# Reading a nanobody's interface with Alba

The starting design is a 121-residue nanobody (VHH) with no reliable placement on its target, the DNA/RNA-binding protein Alba from TACK group archaea. All structures and binding outcomes here come from computation, not experiment.

Target sequence: MEESALIIVSTKKPVMNYVTACVTAFNSGHRKLLLRARGRSISSAVDVVNLLKSGFLSGLKVERVGVGSEDVDGGNDPVSFIEIEISRP

Starting nanobody: QVQLVESGGGLVQPGGSLRLSCAASGIIFSVYDAGWYRQAPGKQRELVARSYSGGSTNYADSVKGRFTISRDNDKSTVYLQMNSLKPEDTAVYYCNIRAYDIATGKGYDSWGQGTQVTVSS

Predicted structure:
Amino acid sequence: MEESALIIVSTKKPVMNYVTACVTAFNSGHRKLLLRARGRSISSAVDVVNLLKSGFLSGLKVERVGVGSEDVDGGNDPVSFIEIEISRP
Amino acid sequence: QVQLVESGGGLVQPGGSLRLSCAASGIIFSVYDAGWYRQAPGKQRELVARSYSGGSTNYADSVKGRFTISRDNDKSTVYLQMNSLKPEDTAVYYCNIRAYDIATGKGYDSWGQGTQVTVSS
């Protein structure tokens, strides 16, 4: 796949939807995925990674973790975010 | 915050060269596709060149052989080397980072503010 793939993880969908999306992407030929989440969704992104490691893709690697903050909807209330790069051997 | 800062634009004579730079911050740059778009007055924004995170590149037909995109992941920077410039290349050039959000099926894009390139004698 030429186009870079990411998953924006939110609390609007069950964690398993994102797990399934990751498995499907890896099975279709992506070698790396980026998970991005903000605020309360950060713990969900980590849950996705943990479920992938334990139940679906043994040997999954966490290549990098980036953290920071960003403004939401142009407001003055910055919200934490995470980016998690994962790969399949 | 995700920030994209373009530089390197300016006024140049036909046949001249310019090199555009775009520095990114607030992201893991190496995992995104990075590219350049341009928009001339009264026209739609168009893709000029893209550097995919996997290493491949894509160019608009109008710039093939004249423009070269490159990236430096260690500096979180994408470049556009523009040679043999023509008046038709006059436009605002925008830096873009992009990934495909596989959960929604939509593109995730961020854009710079743009840098003006003017090619005239």
């Amino acid at each position: 796949m030429e186009e870079s793939a990411l998953i924006i993880v939110s609390t609007k969908k069950p964690v398993m939807n994102y797990v399934t999306a990751c498995v499907t992407a890896f099975n279709s030929g992506h070698r790396k995925l980026l998970l991005r989440a903000r605020g309360r969704s950060i713990s969900s992104a980590v849950d996705v990674v943990n479920l992938l490691k334990s139940g679906f893709l043994s040997g999954l690697k966490v290549e990098r973790v980036g953290v920071g903050s960003e403004d939401v909807d142009g407001g003055n209330d910055p919200v934490s975010f995470i980016e998690i790069e994962i790969s399949r051997p | 915050q995700v920030q994209l800062v373009e530089s390197g634009g300016g006024l140049v004579q036909p046949g001249g060269s310019l090199r555009l730079s775009c520095a990114a911050s607030g992201i893991i740059f190496s995992v995104y596709d990075a590219g350049w778009y341009r928009q001339a007055p009264g026209k739609q924004r168009e893709l000029v060149a893209r550097s995919y995170s996997g290493g491949s590149t894509n160019y608009a037909d109008s710039v093939k052989g004249r423009f070269t995109i490159s990236r430096d992941n260690d500096k979180s920077t994408v470049y556009l080397q523009m040679n043999s410039l023509k008046p038709e290349d006059t436009a605002v050039y925008y830096c873009n980072i992009r990934a495909y959000d596989i959960a929604t099926g939509k593109g995730y894009d961020s854009w710079g503010q743009g840098t003006q390139v003017t090619v005239s004698s």

Residues are numbered sequentially along each chain, not by an antibody scheme. Mutations are always in the nanobody, and target residues are marked as Alba's. Each design is compared with the parent, the best design up to that point.

## Across the three CDR loops

Would I28T in CDR1 and A99R in CDR3 hurt binding? Neither Ile28 nor Ala99 has an established partner on Alba.

Prediction: Yes, the pair should hurt. Placement stays uncertain, so contacts offer no explanation, and the starting design remains the parent.

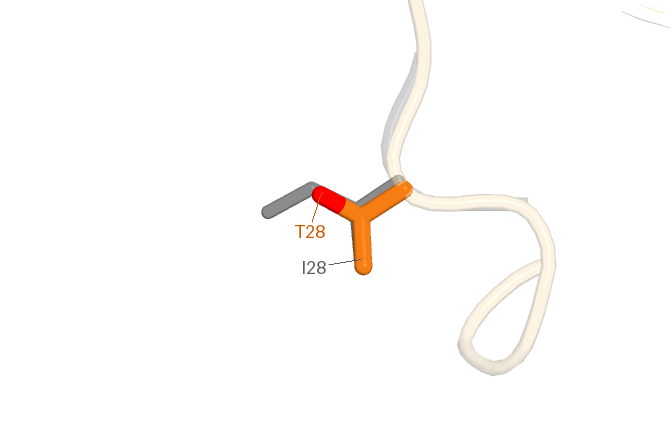
I28T, with the old binder laid onto the new pose and no Alba residue near enough to draw; close-ups show old side chains gray, new ones orange and target residues blue. Each close-up shows one of several predicted models, with close polar atoms joined by dashes; some don't hold up in repeat predictions, and the text doesn't count them.

Suppose I introduce S53D, adding a negative charge at an unplaced CDR2 serine. What happens to binding?

Prediction: Binding is expected to decrease. Asp53 has no dependable contacts to show why, and the mutation is dropped.

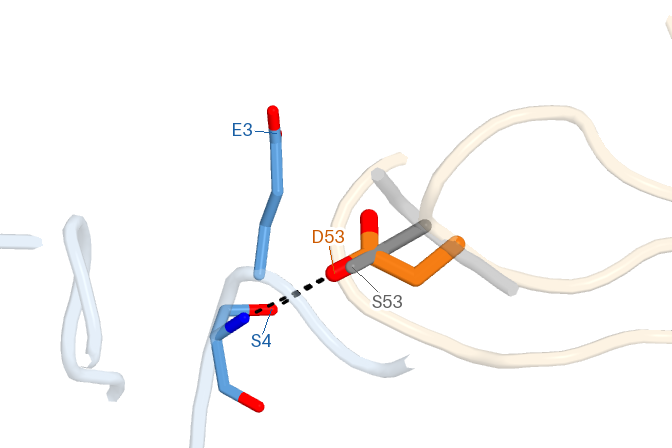
S53D with Alba's Glu3 and Ser4.

Would ordering Y52F give me a better binder? It removes the hydroxyl from Tyr52, a CDR2 residue with unknown contacts.

Prediction: No, likely an equivalent binder, still without a settled position. The hydroxyl seems to matter little here, and the parent stays.

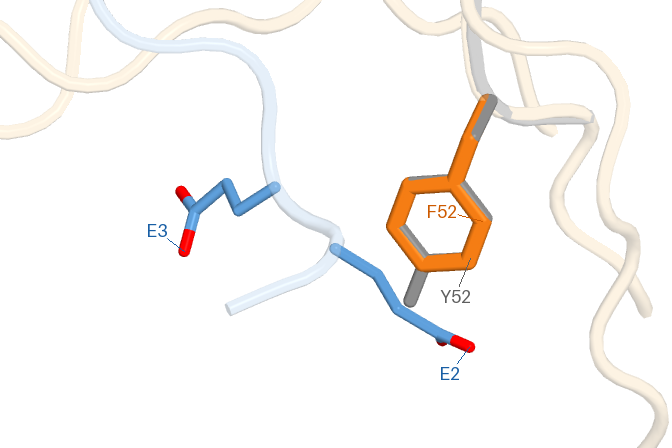
Y52F near Alba's Glu2 and Glu3, with the old binder laid onto the new pose.

Would D101S hurt binding? It takes the charge from Asp101 in CDR3, whose partners are unresolved.

Prediction: Yes, it is predicted to hurt and is discarded. The acidic side chain may be useful, though no trustworthy structure shows how.

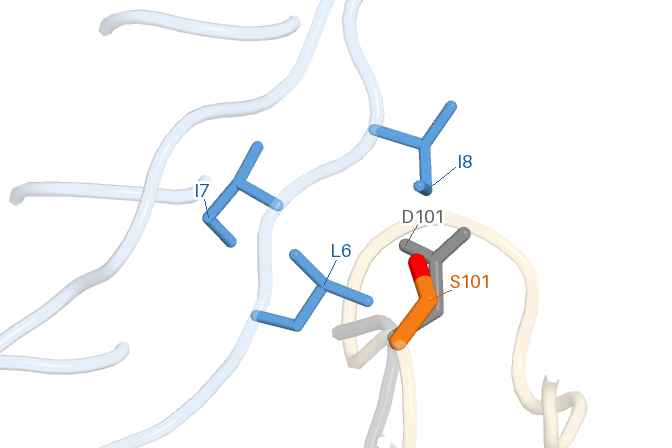
D101S with Alba's Leu6, Ile7 and Ile8.

What happens if I introduce I28S and S53G, shrinking two unplaced residues in CDR1 and CDR2?

Prediction: Modelled binding decreases, so neither is kept. Docking remains uncertain, and the two effects cannot be separated.

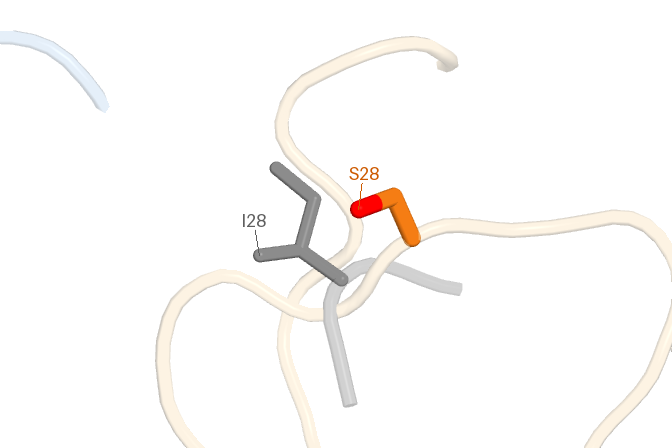
I28S, with the old binder laid onto the new pose and no Alba residue in drawing range.

Would S30Y in CDR1, with Y100F and A103P in CDR3, make a better binder? None of the original residues has a known contact.

Prediction: No, a worse binder is expected, and the parent stands. Proline restricts the backbone, but with no clear complex, any of the three could be responsible.

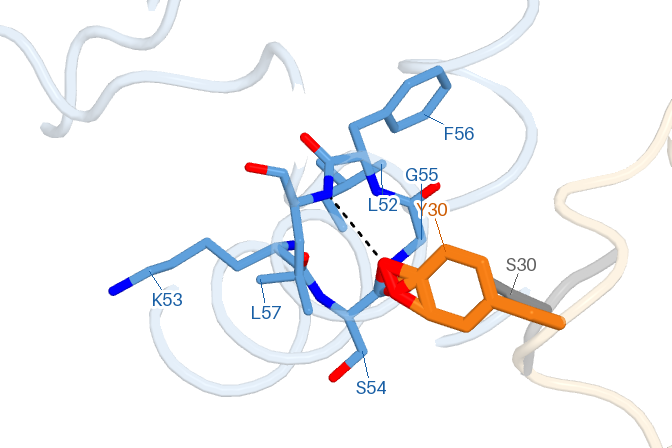
S30Y near Alba's Leu52 through Leu57, with the old binder laid onto the new pose.

Would I28V, which trims one carbon from the unplaced Ile28 in CDR1, hurt binding?

Prediction: Yes, it should hurt, and isoleucine stays. No firm pose emerges, but valine is also hydrophobic and branched, so side-chain length may matter.

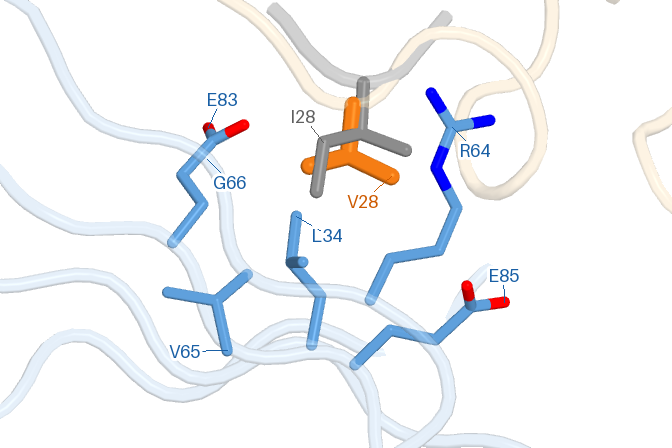
I28V with Alba's Leu34, Arg64, Glu83 and Glu85.

Suppose I combine S30R in CDR1 with Y100W and D101S in CDR3, all at sites with undefined contacts. What happens?

Prediction: Computed binding decreases, and the set is dropped. The complex is still unresolved; D101S is unfavorable alone and could account for the loss.

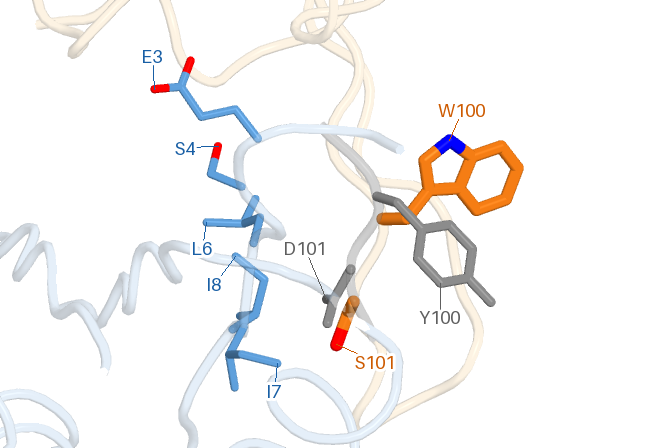
Y100W and D101S with Alba's Glu3, Ser4, Leu6, Ile7 and Ile8.

Would ordering Y32R, Y52P and I102N give me a better binder? They replace one large residue in each CDR, none with a known partner.

Prediction: No, likely a worse one, so the parent is unchanged. Two aromatic rings and a hydrophobic side chain go at once, and no reliable contacts single out a cause.

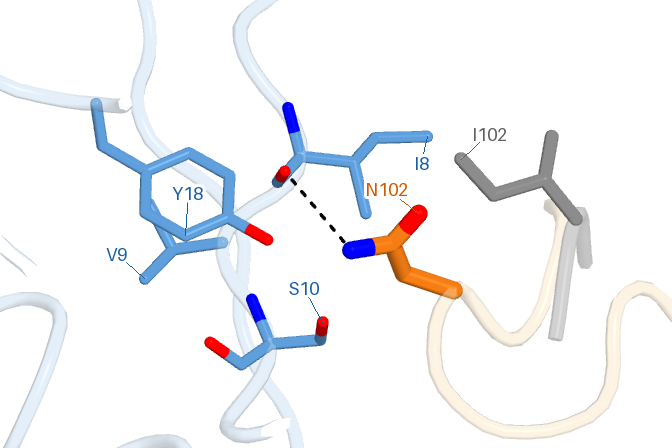
I102N near Alba's Ile8, Val9, Ser10 and Tyr18, with the old binder laid onto the new pose.

Would S56G hurt binding? It removes the side chain of Ser56, which has no established contact from CDR2.

Prediction: Yes, it is predicted to hurt and is set aside. Glycine may loosen the loop, though the uncertain placement leaves that a guess.

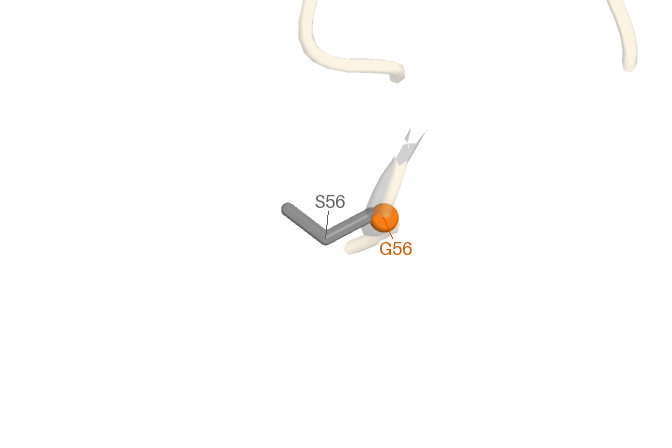
S56G, with the old binder laid onto the new pose and no Alba residue close enough to show.

## CDR1 and accompanying loop positions

What happens if I introduce I28T alone, making the unplaced Ile28 shorter and more polar?

Prediction: Binding is expected to decrease, again without dependable contacts. Together with I28V, this suggests that position 28 prefers the full isoleucine, which is retained.

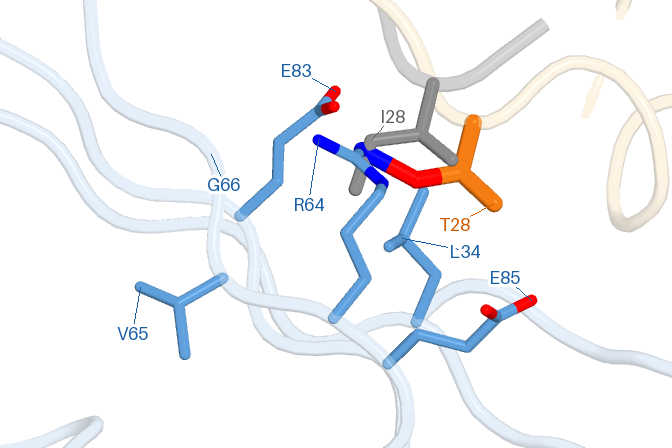
I28T with Alba's Leu34, Arg64, Glu83 and Glu85.

Would S30F, S56E and Y108S make a better binder? There is one in each CDR, and the original residues' partners are unknown.

Prediction: No, a worse binder is predicted. The nanobody finds no definite site, the cause is unclear, and the starting design is still the parent.

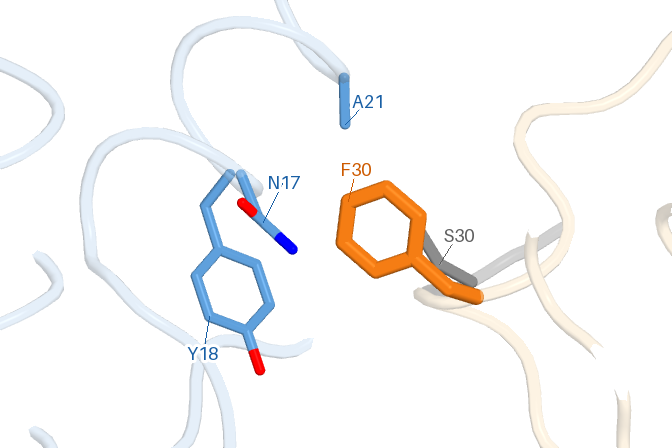
S30F near Alba's Asn17, Tyr18 and Ala21, with the old binder laid onto the new pose.

Would G26S hurt binding? It adds a small polar side chain at Gly26, an unplaced residue at the start of CDR1.

Prediction: No, it should help greatly, and this design becomes the parent. The nanobody now takes a definite position, with Ser26 hydrogen bonding to Glu83 on one of Alba's strands. That bond may contribute, but replacing flexible glycine could also steady CDR1 in a shape that fits.

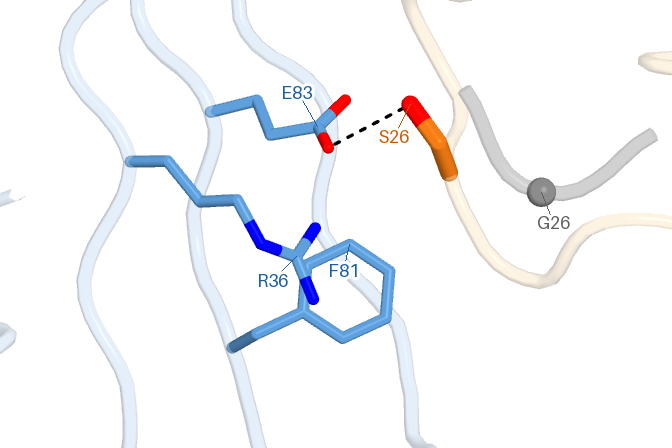
G26S with Alba's Arg36, Phe81 and Glu83.

Suppose I introduce S30D and V31L in CDR1 and D101E in CDR3. Ser30 has no consistent partner, and Val31 rests against Alba's Ser4, Ala5, Leu6 and Leu34. Asp101 touches Alba's Ile8 and hydrogen bonds to its backbone. What happens?

Prediction: Modelled binding increases, and all three carry forward. Asp30 forms a salt bridge with Alba's Arg64, while Leu31 lies against Alba's Leu34 and Glu85. Glu101 still touches Alba's Ile8 but loses the hydrogen bond.

Elsewhere, Ile27 gains contact with Alba's Val67, and Tyr32 meets Alba's Leu34 and hydrogen bonds to its Glu83. Ile28 loses touch with Alba's Glu85, and Ala103 with Alba's Tyr18. The new charge pair and a closer CDR1 fit plausibly outweigh the losses, though no single mutation can be credited.

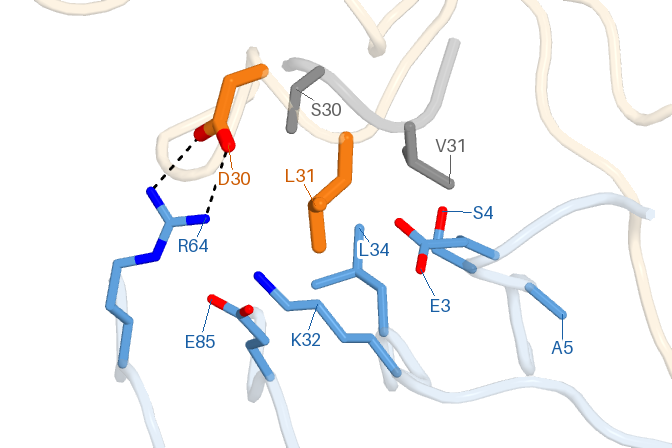
V31L and S30D with Alba's Ser4, Ala5, Leu34, Arg64 and Glu85.

Would ordering L31Q give me a better binder? Leu31 in CDR1 currently sits against Alba's Leu34 and Glu85.

Prediction: No, a far worse binder is expected, and Leu31 stays. The nanobody no longer docks reliably. Glutamine is similar in size but ends in a polar amide, probably a poor match for Alba's hydrophobic Leu34.

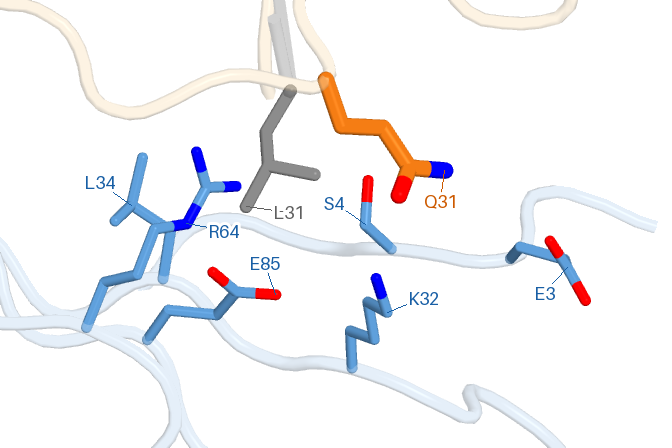
L31Q laid onto the earlier design's pose, with Alba's Ser4, Lys32, Leu34, Arg64 and Glu85.

Would I28T, L31N and I102D hurt binding? Ile28 contacts Alba's Leu34, Arg64 and Glu83, and its backbone hydrogen bonds to that glutamate. Leu31 meets Alba's Leu34 and Glu85. In CDR3, Ile102 touches Alba's Ala5, Ile7 and Ala25 and shares a backbone hydrogen bond with its Leu6.

Prediction: Yes, they should hurt badly, and all are rejected. The defined pose disappears. Turning three hydrophobic contacts polar or charged probably weakens both loops' hold, though each mutation's share is unknown.

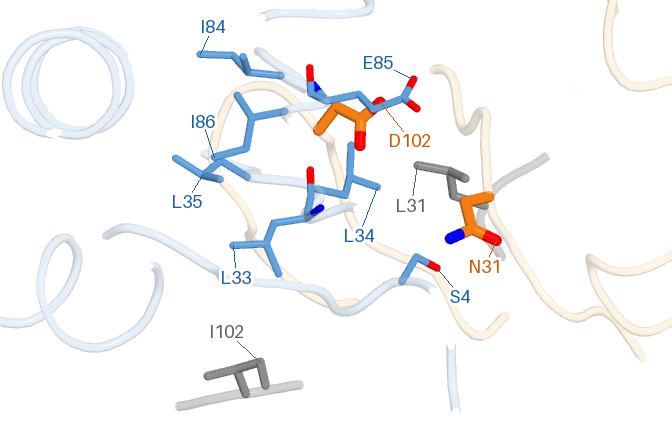
I102D and L31N laid onto the earlier design's pose, with Alba's Ser4, Leu34, Ile84 and Glu85.

What happens if I introduce I28Y, L31V and Y108F? Ile28 and Leu31 both touch Alba's Leu34, among other neighbors, while Tyr108 in CDR3 lies against Alba's Leu6 and Ile8.

Prediction: Computed binding falls sharply, placement becomes uncertain, and the parent is kept. Val31 is compatible with docking in the G26S design, and Phe108 retains a ring. The bulky Tyr28 is therefore a reasonable suspect, although it is not tested alone.

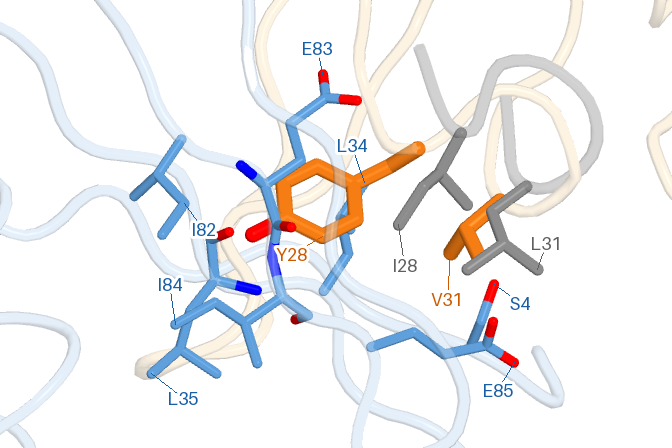
I28Y and L31V laid onto the earlier design's pose, with Alba's Ser4, Leu34, Glu83 and Glu85.

## CDR3 and Alba's first strand and helix

Would I102S make a better binder? Ile102 spans Alba's Ala5 and Ile7 on the strand and Ala25 on the helix, with a backbone hydrogen bond to Alba's Leu6.

Prediction: No, a worse binder is predicted, so it is not adopted. Ser102 keeps the backbone bond and the contact with Alba's Ile7 but loses both alanines. Val2, Tyr100 and Glu101 also lose contact with Alba's Arg36, His30 and Ile8, respectively. Serine seems too small and polar to fill this hydrophobic space.

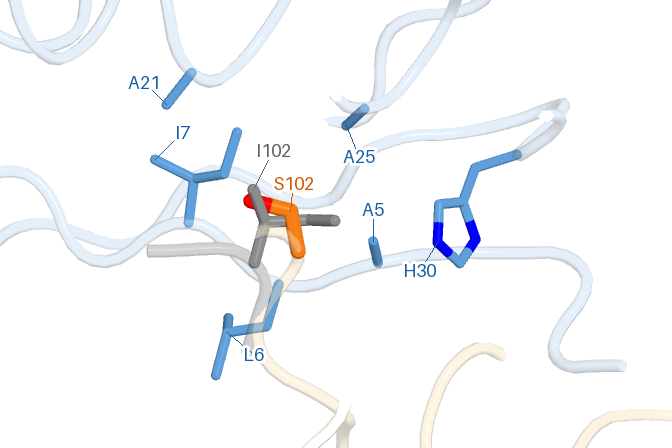
I102S with Alba's Ala5, Leu6, Ile7, Ala21, Ala25 and His30.

Would S26A and I102F hurt binding? Ser26 in CDR1 hydrogen bonds to Alba's Glu83. Ile102 touches Alba's Ala5, Ile7 and Ala25 and pairs with the backbone of its Leu6.

Prediction: No, they should help, and both are kept. Phe102 preserves the backbone bond and now lies against Alba's Ala21, Thr24, Ala25 and His30. Ala26 only grazes Alba's Arg36 and Glu83.

The nanobody's Ser25, Ile28 and Tyr100 gain contact with Alba's Phe81, Glu85 and Ala5, respectively, while Val2 and Glu101 lose Alba's Arg36 and Ile8. The ring's wider reach along the helix may explain the gain, but neither mutation is isolated. The Ser26 hydrogen bond appears dispensable here, which suggests that moving away from glycine is what matters.

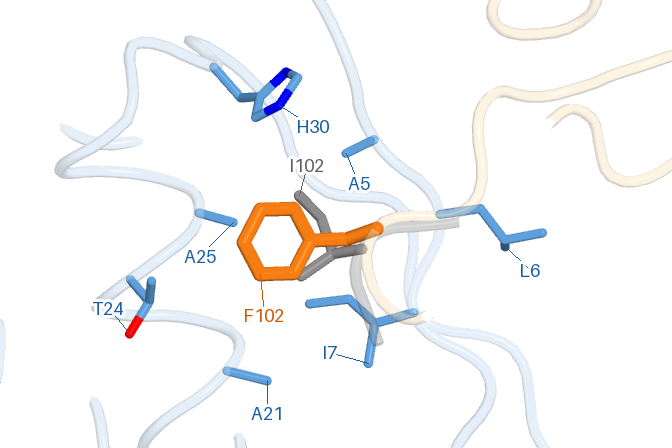
I102F with Alba's Ala5, Leu6, Ile7, Ala21, Thr24, Ala25 and His30.

## What Alba wants from a binder

The best design overall carries G26A, S30D, V31L, D101E and I102F. It is predicted to bind far better than the start, with a confidently modelled interface.

Final nanobody: QVQLVESGGGLVQPGGSLRLSCAASAIIFDLYDAGWYRQAPGKQRELVARSYSGGSTNYADSVKGRFTISRDNDKSTVYLQMNSLKPEDTAVYYCNIRAYEFATGKGYDSWGQGTQVTVSS

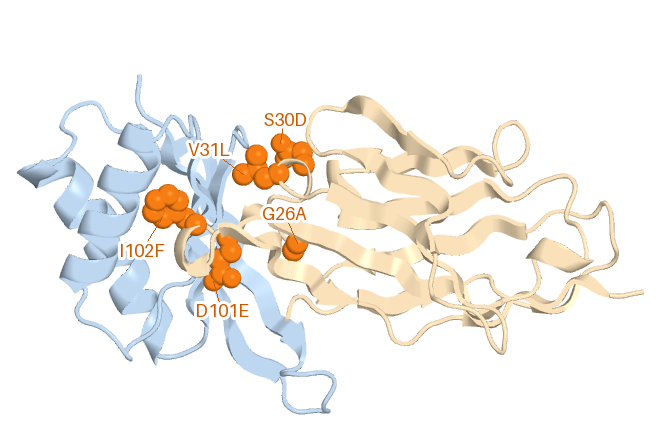
The whole final complex, with Alba pale blue, the nanobody pale orange and side chains that differ from the start as orange spheres.

The predictions favor a CDR1 that lies across Alba's strands, with a small non-glycine residue at position 26. Ile28, Leu31 and Tyr32 supply hydrophobic surface around Alba's Leu34, and Ile27 covers its Gly66, Val67 and Phe81. Alba's Glu83 takes hydrogen bonds from Tyr32 and from the backbones of Ile27 and Ile28. Tyr32 also bonds to Alba's Arg36, and the acidic Asp30 pairs with its Arg64. At the edge, framework residues Gln1, Gln3 and Ser25 hydrogen bond to Alba's Arg38, Asp71 and Glu70, respectively.

In CDR3, the predictions favor backbone pairing of positions 100 and 102 with Alba's Leu6, a large hydrophobic side chain at 102 against the helix, and Tyr108 over Alba's Leu6 and Ile8. They argue against shortening Ile28, putting polar side chains at 31 or 102, and replacing the acid at 101 with serine. Adding bulk at 28 also looks risky, though that evidence comes only from a combined design.